The target is a bacterial bacteriocin-protection protein of the YdeI/OmpD-associated family.

Target sequence: MSQRNTRLPEPSRAQAPRERALVEAPGDTSAEGSRLSSETRSFETPLQLEAWLASHHATKQELWVRMFKKESGMPTVTWSDCVVAAIAWGWIDGQRKSLDDVSFLQRLTPRRAKSNWSKKNCEHAERLIAEGRMQPSGLAHVEAARQDGRWERAYAGSSEMVIPDDFLEALQKDPAASAFFATLDRRNLFAIYLRLQTAKRPETRQKRITTLIAELAGGKAIH

Starting nanobody binder, numbered sequentially along the chain: QVQLQESGGGLVQPGGSLTLSCAASGYTNGIIHTGWFRQAPGKENEGVAAIIFTLDTTTYADSVKGRFTISRDNAKDTVYLRMNSLKPEDTAIYYCASFTRNYEKKQGRFYWGQGTQVTVSS

The predicted pose of the binder on its target:
Amino acid sequence: MSQRNTRLPEPSRAQAPRERALVEAPGDTSAEGSRLSSETRSFETPLQLEAWLASHHATKQELWVRMFKKESGMPTVTWSDCVVAAIAWGWIDGQRKSLDDVSFLQRLTPRRAKSNWSKKNCEHAERLIAEGRMQPSGLAHVEAARQDGRWERAYAGSSEMVIPDDFLEALQKDPAASAFFATLDRRNLFAIYLRLQTAKRPETRQKRITTLIAELAGGKAIH
Amino acid sequence: QVQLQESGGGLVQPGGSLTLSCAASGYTNGIIHTGWFRQAPGKENEGVAAIIFTLDTTTYADSVKGRFTISRDNAKDTVYLRMNSLKPEDTAIYYCASFTRNYEKKQGRFYWGQGTQVTVSS
């Protein structure tokens, strides 16, 4: 070990830059269709991933994101970053596979027109819309899912959108709030659920219940 | 569990009438209110009418007051929406939703139907 020639030529350059661990698939000829357009990228920040999607979301059919494991210490986008960025541009996370000792791959693809929505992805989409980060291609998928019932089914297939009894007790004491509550669509019901679920302290929770009831009694939509 | 099935949609001329039905099955004794909602292409979902069983009251969106009537038949577990004087802007997918309360589990849940298309066009 100690007697290595320090002047050895570097014959390994061809292996490192073009090998599977760091680069796109071998033999990539972008002139062909989707079977040759497999692409692998790494991103240090969510903004870099979003920039790629901004440039390619309408023309590419997949992206493999190389993500580094936490123990590697390498800066990398997270799985959550990939999910959020994909939703903003009308894409969706898919298959995940190992690449090497320090990294793995997360596949992103365009969302199909009838793909299902999870409750968590609906929450991400609502946040993106509220923050002004949702893009037209992502919003089109959200609107389609709202129109054909997939949005509402995302909440119905989960026990997590459950309206708690302390809110219901307060609600039933106010006939005007009860009447308006009965007219609320699923987006407004989800907003109520979220405000109640994020109130960890009893004082905060009671204040939110009081505020919600007053808004409902005045006929004010929550979302 | 509650299942809801809408029926009665279709194509109608302006000024015409339709009656929508929302038939509930399953554990219907826990239903507290049932409402009708609609979504037109490119528009947000909106509440149209609701009947609150526990308050014995009905409520309507301003856009349909005087034209639509919500009612129920308890013997058939069915809620109706009678729509008169229909306008092109009433064109939408209409669906019902029921809110249930489980006092033992101290929680409420919503159930939605699949929807029925109403088209008002000449």

All structures and binding outcomes described here are computed predictions, not measurements.

With isoleucine 52 changed to valine in the binder's CDR2, the predicted interaction is undisturbed. Ile52 rests against Ala179 and Ala182 on a target helix, whereas the shorter Val52 only grazes these residues and Ser178. Elsewhere, binder His33 gains contact with target Phe181, and binder Thr59 with target Thr183, which may offset the looser fit. The template, meaning the best design so far and the basis of each new variant, remains the starting sequence.

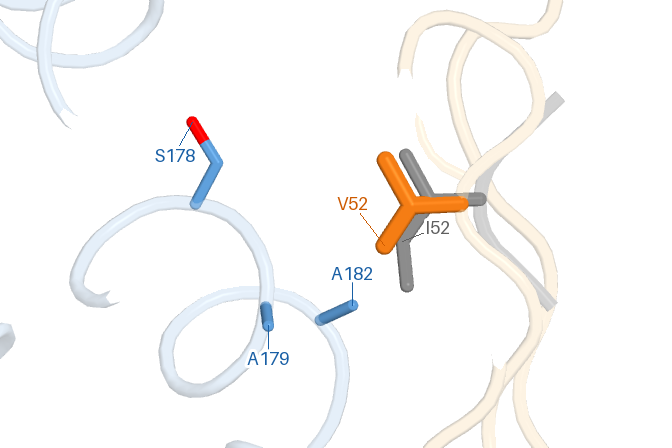
Isoleucine 52 to valine beside target Ser178, Ala179 and Ala182, with the old side chain in gray, the new one in orange and target residues in blue. Only one of the repeated predictions is pictured each time, with dashes for its possible hydrogen bonds; a bond that most other predictions lack is treated as absent in the text.

After tyrosine 103 is changed to aspartate in CDR3, modelled binding is on par with that of the template. Tyr103 only brushes target Gln172, and Asp103 makes no lasting contact with the target. The aromatic ring apparently contributes little at this margin of the interface, and the change is not carried forward.

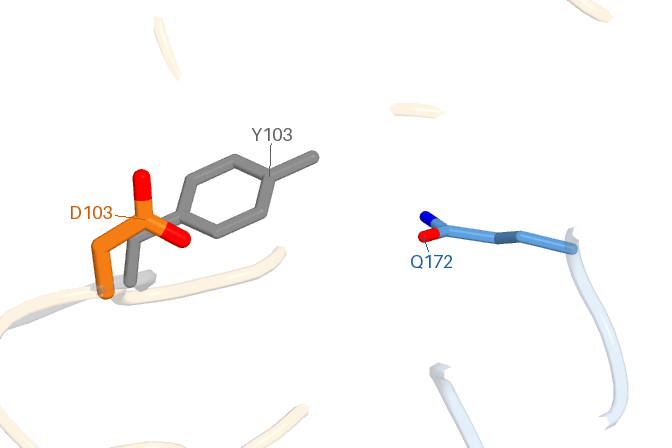
Tyrosine 103 to aspartate, shown with target Gln172.

The arginine 101 to leucine variant, also in CDR3, loses much of its predicted affinity. In the template, Arg101 forms salt bridges with target Asp165 and Glu169, hydrogen bonds to Gln172 and lies against Leu168. Leucine could offer nonpolar contact but has neither the charge nor the side-chain donors for the polar interactions. The variant cannot be placed reliably on the target, so loss of this polar anchor is a likely cause that its structure cannot confirm. Arg101 is retained.

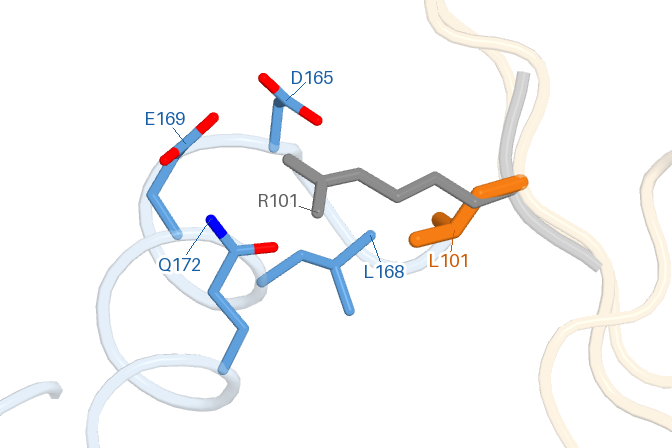
Arginine 101 to leucine, overlaid on the template's pose, with target Asp165, Leu168, Glu169 and Gln172.

Applied to CDR3, changing glutamine 107 to glycine is predicted to be beneficial for binding. Gln107 lies against Val162 in a target loop, while Gly107 instead uses its backbone to hydrogen bond to target Asp165. The exchange has costs: binder Arg101 loses its hydrogen bond to target Gln172, and binder Lys106 loses both its packing and its backbone hydrogen bond with Asp165. Glycine can adopt backbone angles that are strained for other residues, and this may let CDR3 settle more comfortably along the target loop. The variant becomes the template.

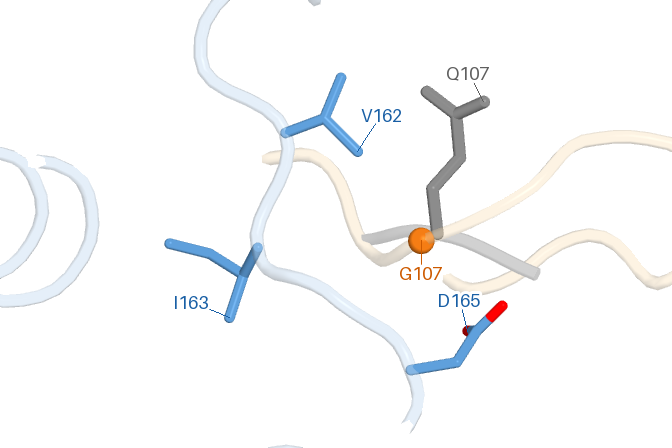
Glutamine 107 to glycine, shown with target Val162, Ile163 and Asp165.

Due to a change of glycine 108 to tryptophan, the predicted interaction is severely undermined. In the template, this CDR3 glycine forms a main-chain hydrogen bond with the main chain of target Ile163, so the two backbones approach closely. No dependable binding arrangement emerges for Trp108. The bulky indole probably cannot be accommodated while that pairing holds, and the template keeps Gly108.

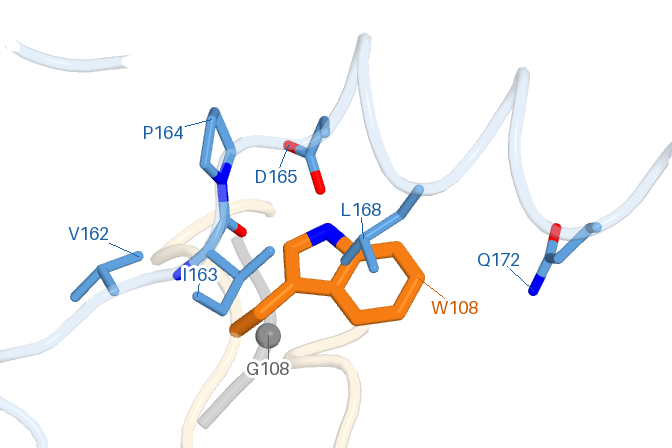
Glycine 108 to tryptophan, overlaid on the template's pose, with target Val162 through Asp165, Leu168 and Gln172.

After glycine 108 is changed to methionine, computed binding is far worse than that of the template. Methionine is slimmer and more flexible than tryptophan, yet the binder again has no well-defined position on the target. This suggests that the backbone pairing with target Ile163 leaves little room even for an adaptable side chain, or needs a conformation that favors glycine. The change is discarded.

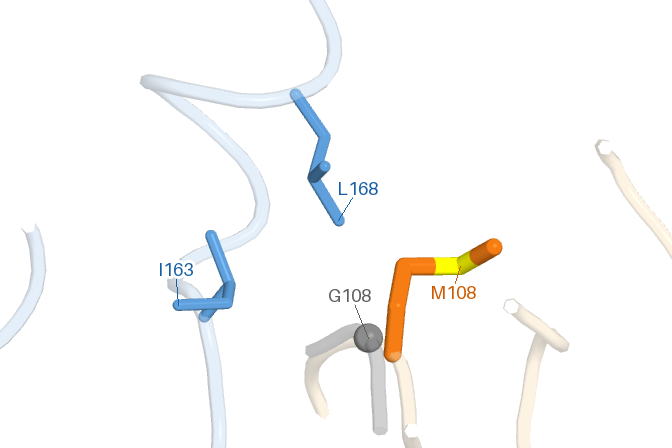
Glycine 108 to methionine, shown with target Ile163 and Leu168.

The histidine 33 to asparagine variant, in CDR1, loses predicted affinity. In the current template, His33 sits against both Phe181 and Ala182 of the target helix, whereas Asn33 reaches only Ala182. Asparagine retains some of histidine's polar character but lacks its flat ring, which is likely the better partner for a phenylalanine. His33 stays.

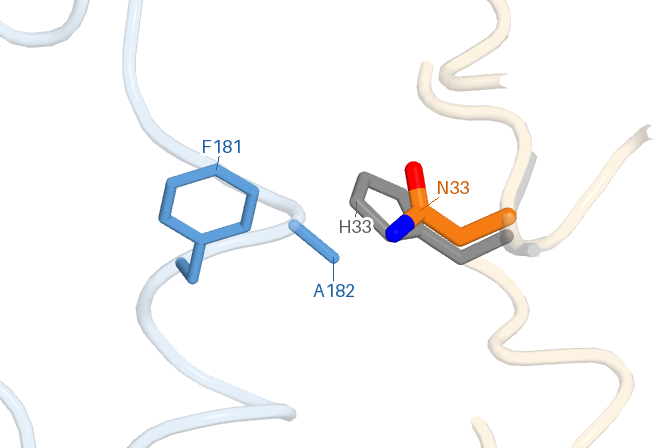
Histidine 33 to asparagine, shown with target Phe181 and Ala182.

Applied to the template, changing glycine 107 to tyrosine is predicted to be detrimental to binding. Tyr107 gives up the backbone hydrogen bond to target Asp165 and leans on target Val162, as the original glutamine does. Binder Arg101 recovers its hydrogen bond to target Gln172, and binder Lys106 recovers its packing and backbone bond with Asp165. Glutamine and tyrosine thus give a similar contact pattern, and both fare worse than glycine. The backbone geometry available to glycine appears to be worth more than the restored contacts, and Gly107 is kept.

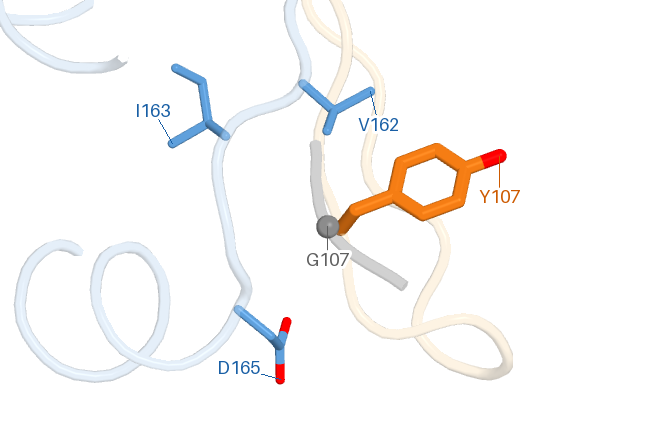
Glycine 107 to tyrosine, shown with target Val162, Ile163 and Asp165.

With threonine 59 changed to aspartate in CDR2, the modelled interaction is undermined. Thr59 makes only glancing contact with target Ala179 and Thr183. Asp59 presses against Thr183 alone, and the binder shifts its position on the target. A plausible reason is that a carboxylate is costly to shield from water beside these uncharged helical residues. The template is unchanged.

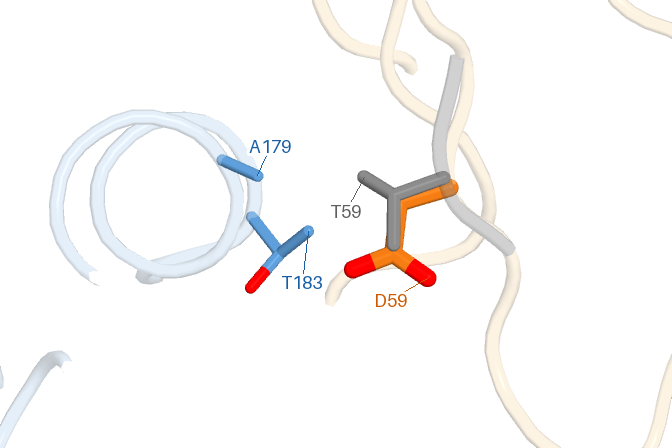
Threonine 59 to aspartate, shown with target Ala179 and Thr183.

After threonine 59 is changed to valine, predicted binding is on par with that of the template. Valine has nearly the shape of threonine, with a methyl in place of the hydroxyl, and it turns the light contacts with target Ala179 and Thr183 into firmer packing. Because the hydroxyl seems dispensable, the aspartate penalty more likely comes from charge or shape. The closer fit brings no clear advantage, so Thr59 remains.

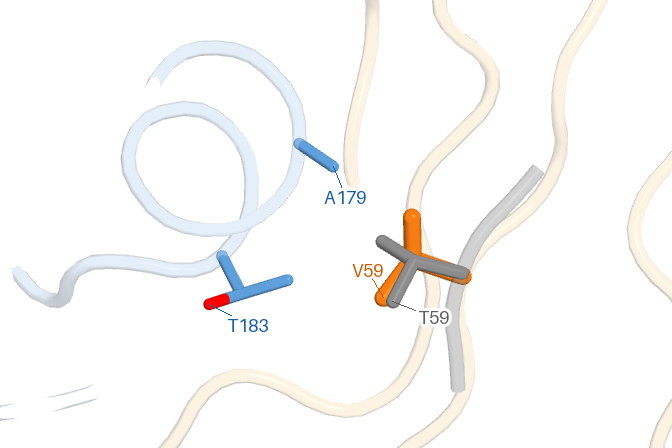
Threonine 59 to valine, shown with target Ala179 and Thr183.

The histidine 33 to glutamine variant is expected to lose affinity. Like asparagine, Gln33 keeps the contact with target Ala182 but not the one with Phe181, despite its extra methylene group. The shared behavior of the two amides suggests that the imidazole ring, more than side-chain length, suits this part of the helix. The template again keeps His33.

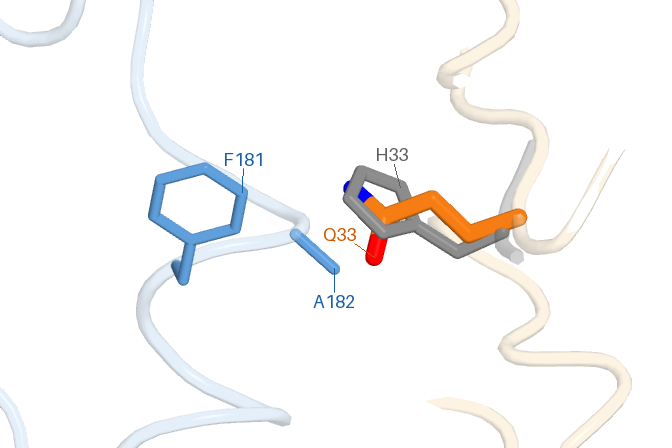
Histidine 33 to glutamine, shown with target Phe181 and Ala182.

Applied to CDR3, changing asparagine 102 to aspartate is predicted to be beneficial for binding. Neither residue touches the target consistently, so direct contacts do not explain the result. Farther along the loop, however, binder Lys105 now meets target Val162, and binder Lys106 regains its main-chain hydrogen bond with target Asp165. The added negative charge may help organize a loop rich in lysine and arginine, although this is only an inference. The variant, carrying Gly107 and Asp102, becomes the template.

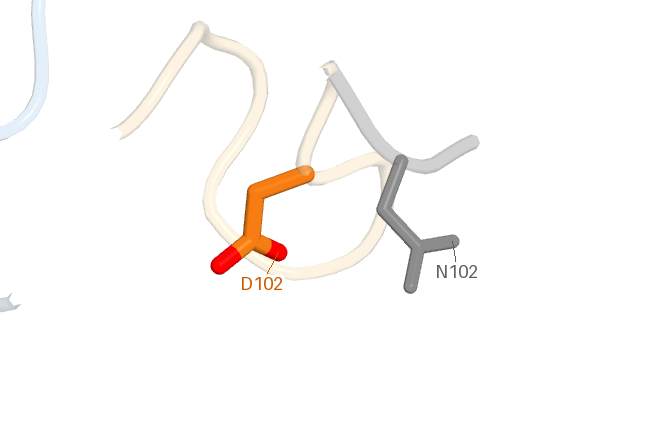
Asparagine 102 to aspartate, with no target residue near enough to be drawn.

Due to a change of glycine 108 to arginine, the computed interaction is severely undermined. Where Gly108 pairs with the backbone of target Ile163, Arg108 yields no trustworthy placement of the binder. Any attraction to the acidic target residues Asp165 and Glu169 is apparently insufficient to compensate. Aromatic, flexible nonpolar and positively charged replacements all behave alike, pointing to a constraint of space or backbone shape. Gly108 is retained.

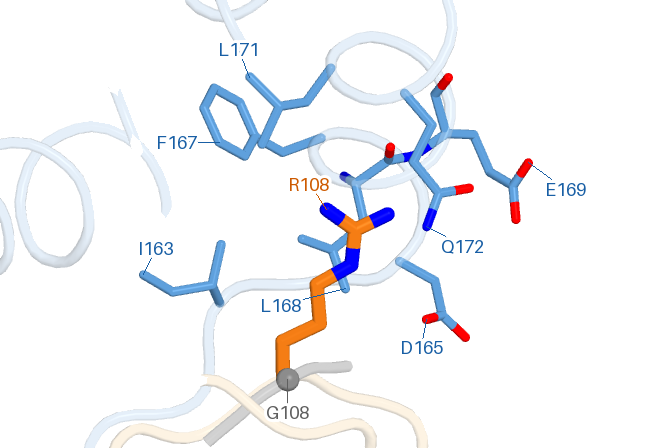
Glycine 108 to arginine, overlaid on the template's pose, with target residues including Ile163, Asp165, Leu168 and Glu169.

After phenylalanine 99 is changed to leucine in CDR3, predicted binding is better than that of the template. Phe99 nestles against a hydrophobic patch formed by target Ile163, Leu168 and Phe181, whereas Leu99 only skims Leu168 and Phe181. Contact therefore decreases and does not account for the improvement. A smaller residue that is still nonpolar may relieve crowding beside binder Phe110, which also engages Ile163 and Phe181. Leu99 joins Gly107 and Asp102 in the template.

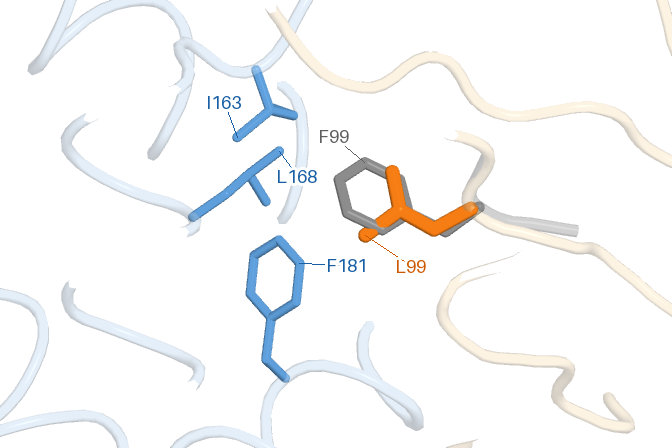
Phenylalanine 99 to leucine, shown with target Ile163, Leu168 and Phe181.

The arginine 109 to valine variant, in CDR3, keeps its predicted affinity. Arg109 lies against target Val162 without forming a salt bridge, and Val109 makes faint contacts with target Ser159, Met161 and Val162. Unlike binder Arg101, this arginine does not seem to be needed for its charge. The change offers no clear gain and is not adopted.

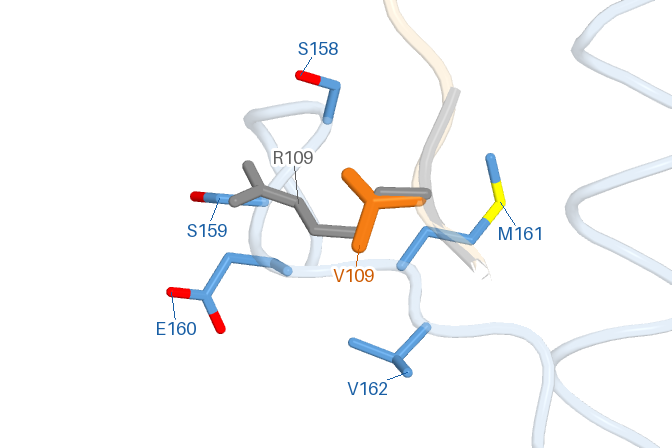
Arginine 109 to valine, shown with target Ser158 through Val162.

The best design overall combines glutamine 107 to glycine, asparagine 102 to aspartate and phenylalanine 99 to leucine, all in CDR3. It is predicted to bind far better than the starting design, with moderate confidence in the modelled interface.

Final sequence: QVQLQESGGGLVQPGGSLTLSCAASGYTNGIIHTGWFRQAPGKENEGVAAIIFTLDTTTYADSVKGRFTISRDNAKDTVYLRMNSLKPEDTAIYYCASLTRDYEKKGGRFYWGQGTQVTVSS

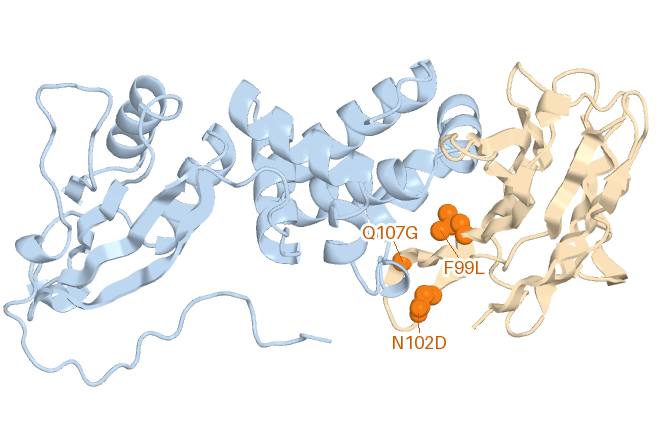
The whole final complex, with the target in pale blue, the binder in pale orange and side chains that differ from the start as orange spheres.

Against this target, the predictions favor a CDR3 whose backbone follows the target loop from Val162 to Asp165. Binder Gly108 pairs with target Ile163, while the backbones of binder Lys106 and Gly107 bond to Asp165, which also forms a salt bridge with binder Arg101. Glycine is preferred at 107 and 108, a long positive side chain at 101, and aspartate at 102, probably for an indirect effect on the loop. At the target's hydrophobic patch, leucine is favored over phenylalanine at binder position 99, while binder Phe110 covers Ile163, Phe181 and Leu189.

Along the target's helical surface, the predictions favor the ring of binder His33 against Phe181 and Ala182. Binder Phe37, Ala50, Leu55 and Trp112 add packing, and binder Glu44 forms a salt bridge with target Arg187, although no variant probes these residues or Phe110. Binder positions 52, 59 and 109 tolerate valine, and 103 tolerates aspartate. The changes to avoid, according to the predictions, are above all a large side chain at 108 or leucine in place of Arg101, followed by glutamine or tyrosine at 107, an amide at 33 and aspartate at 59.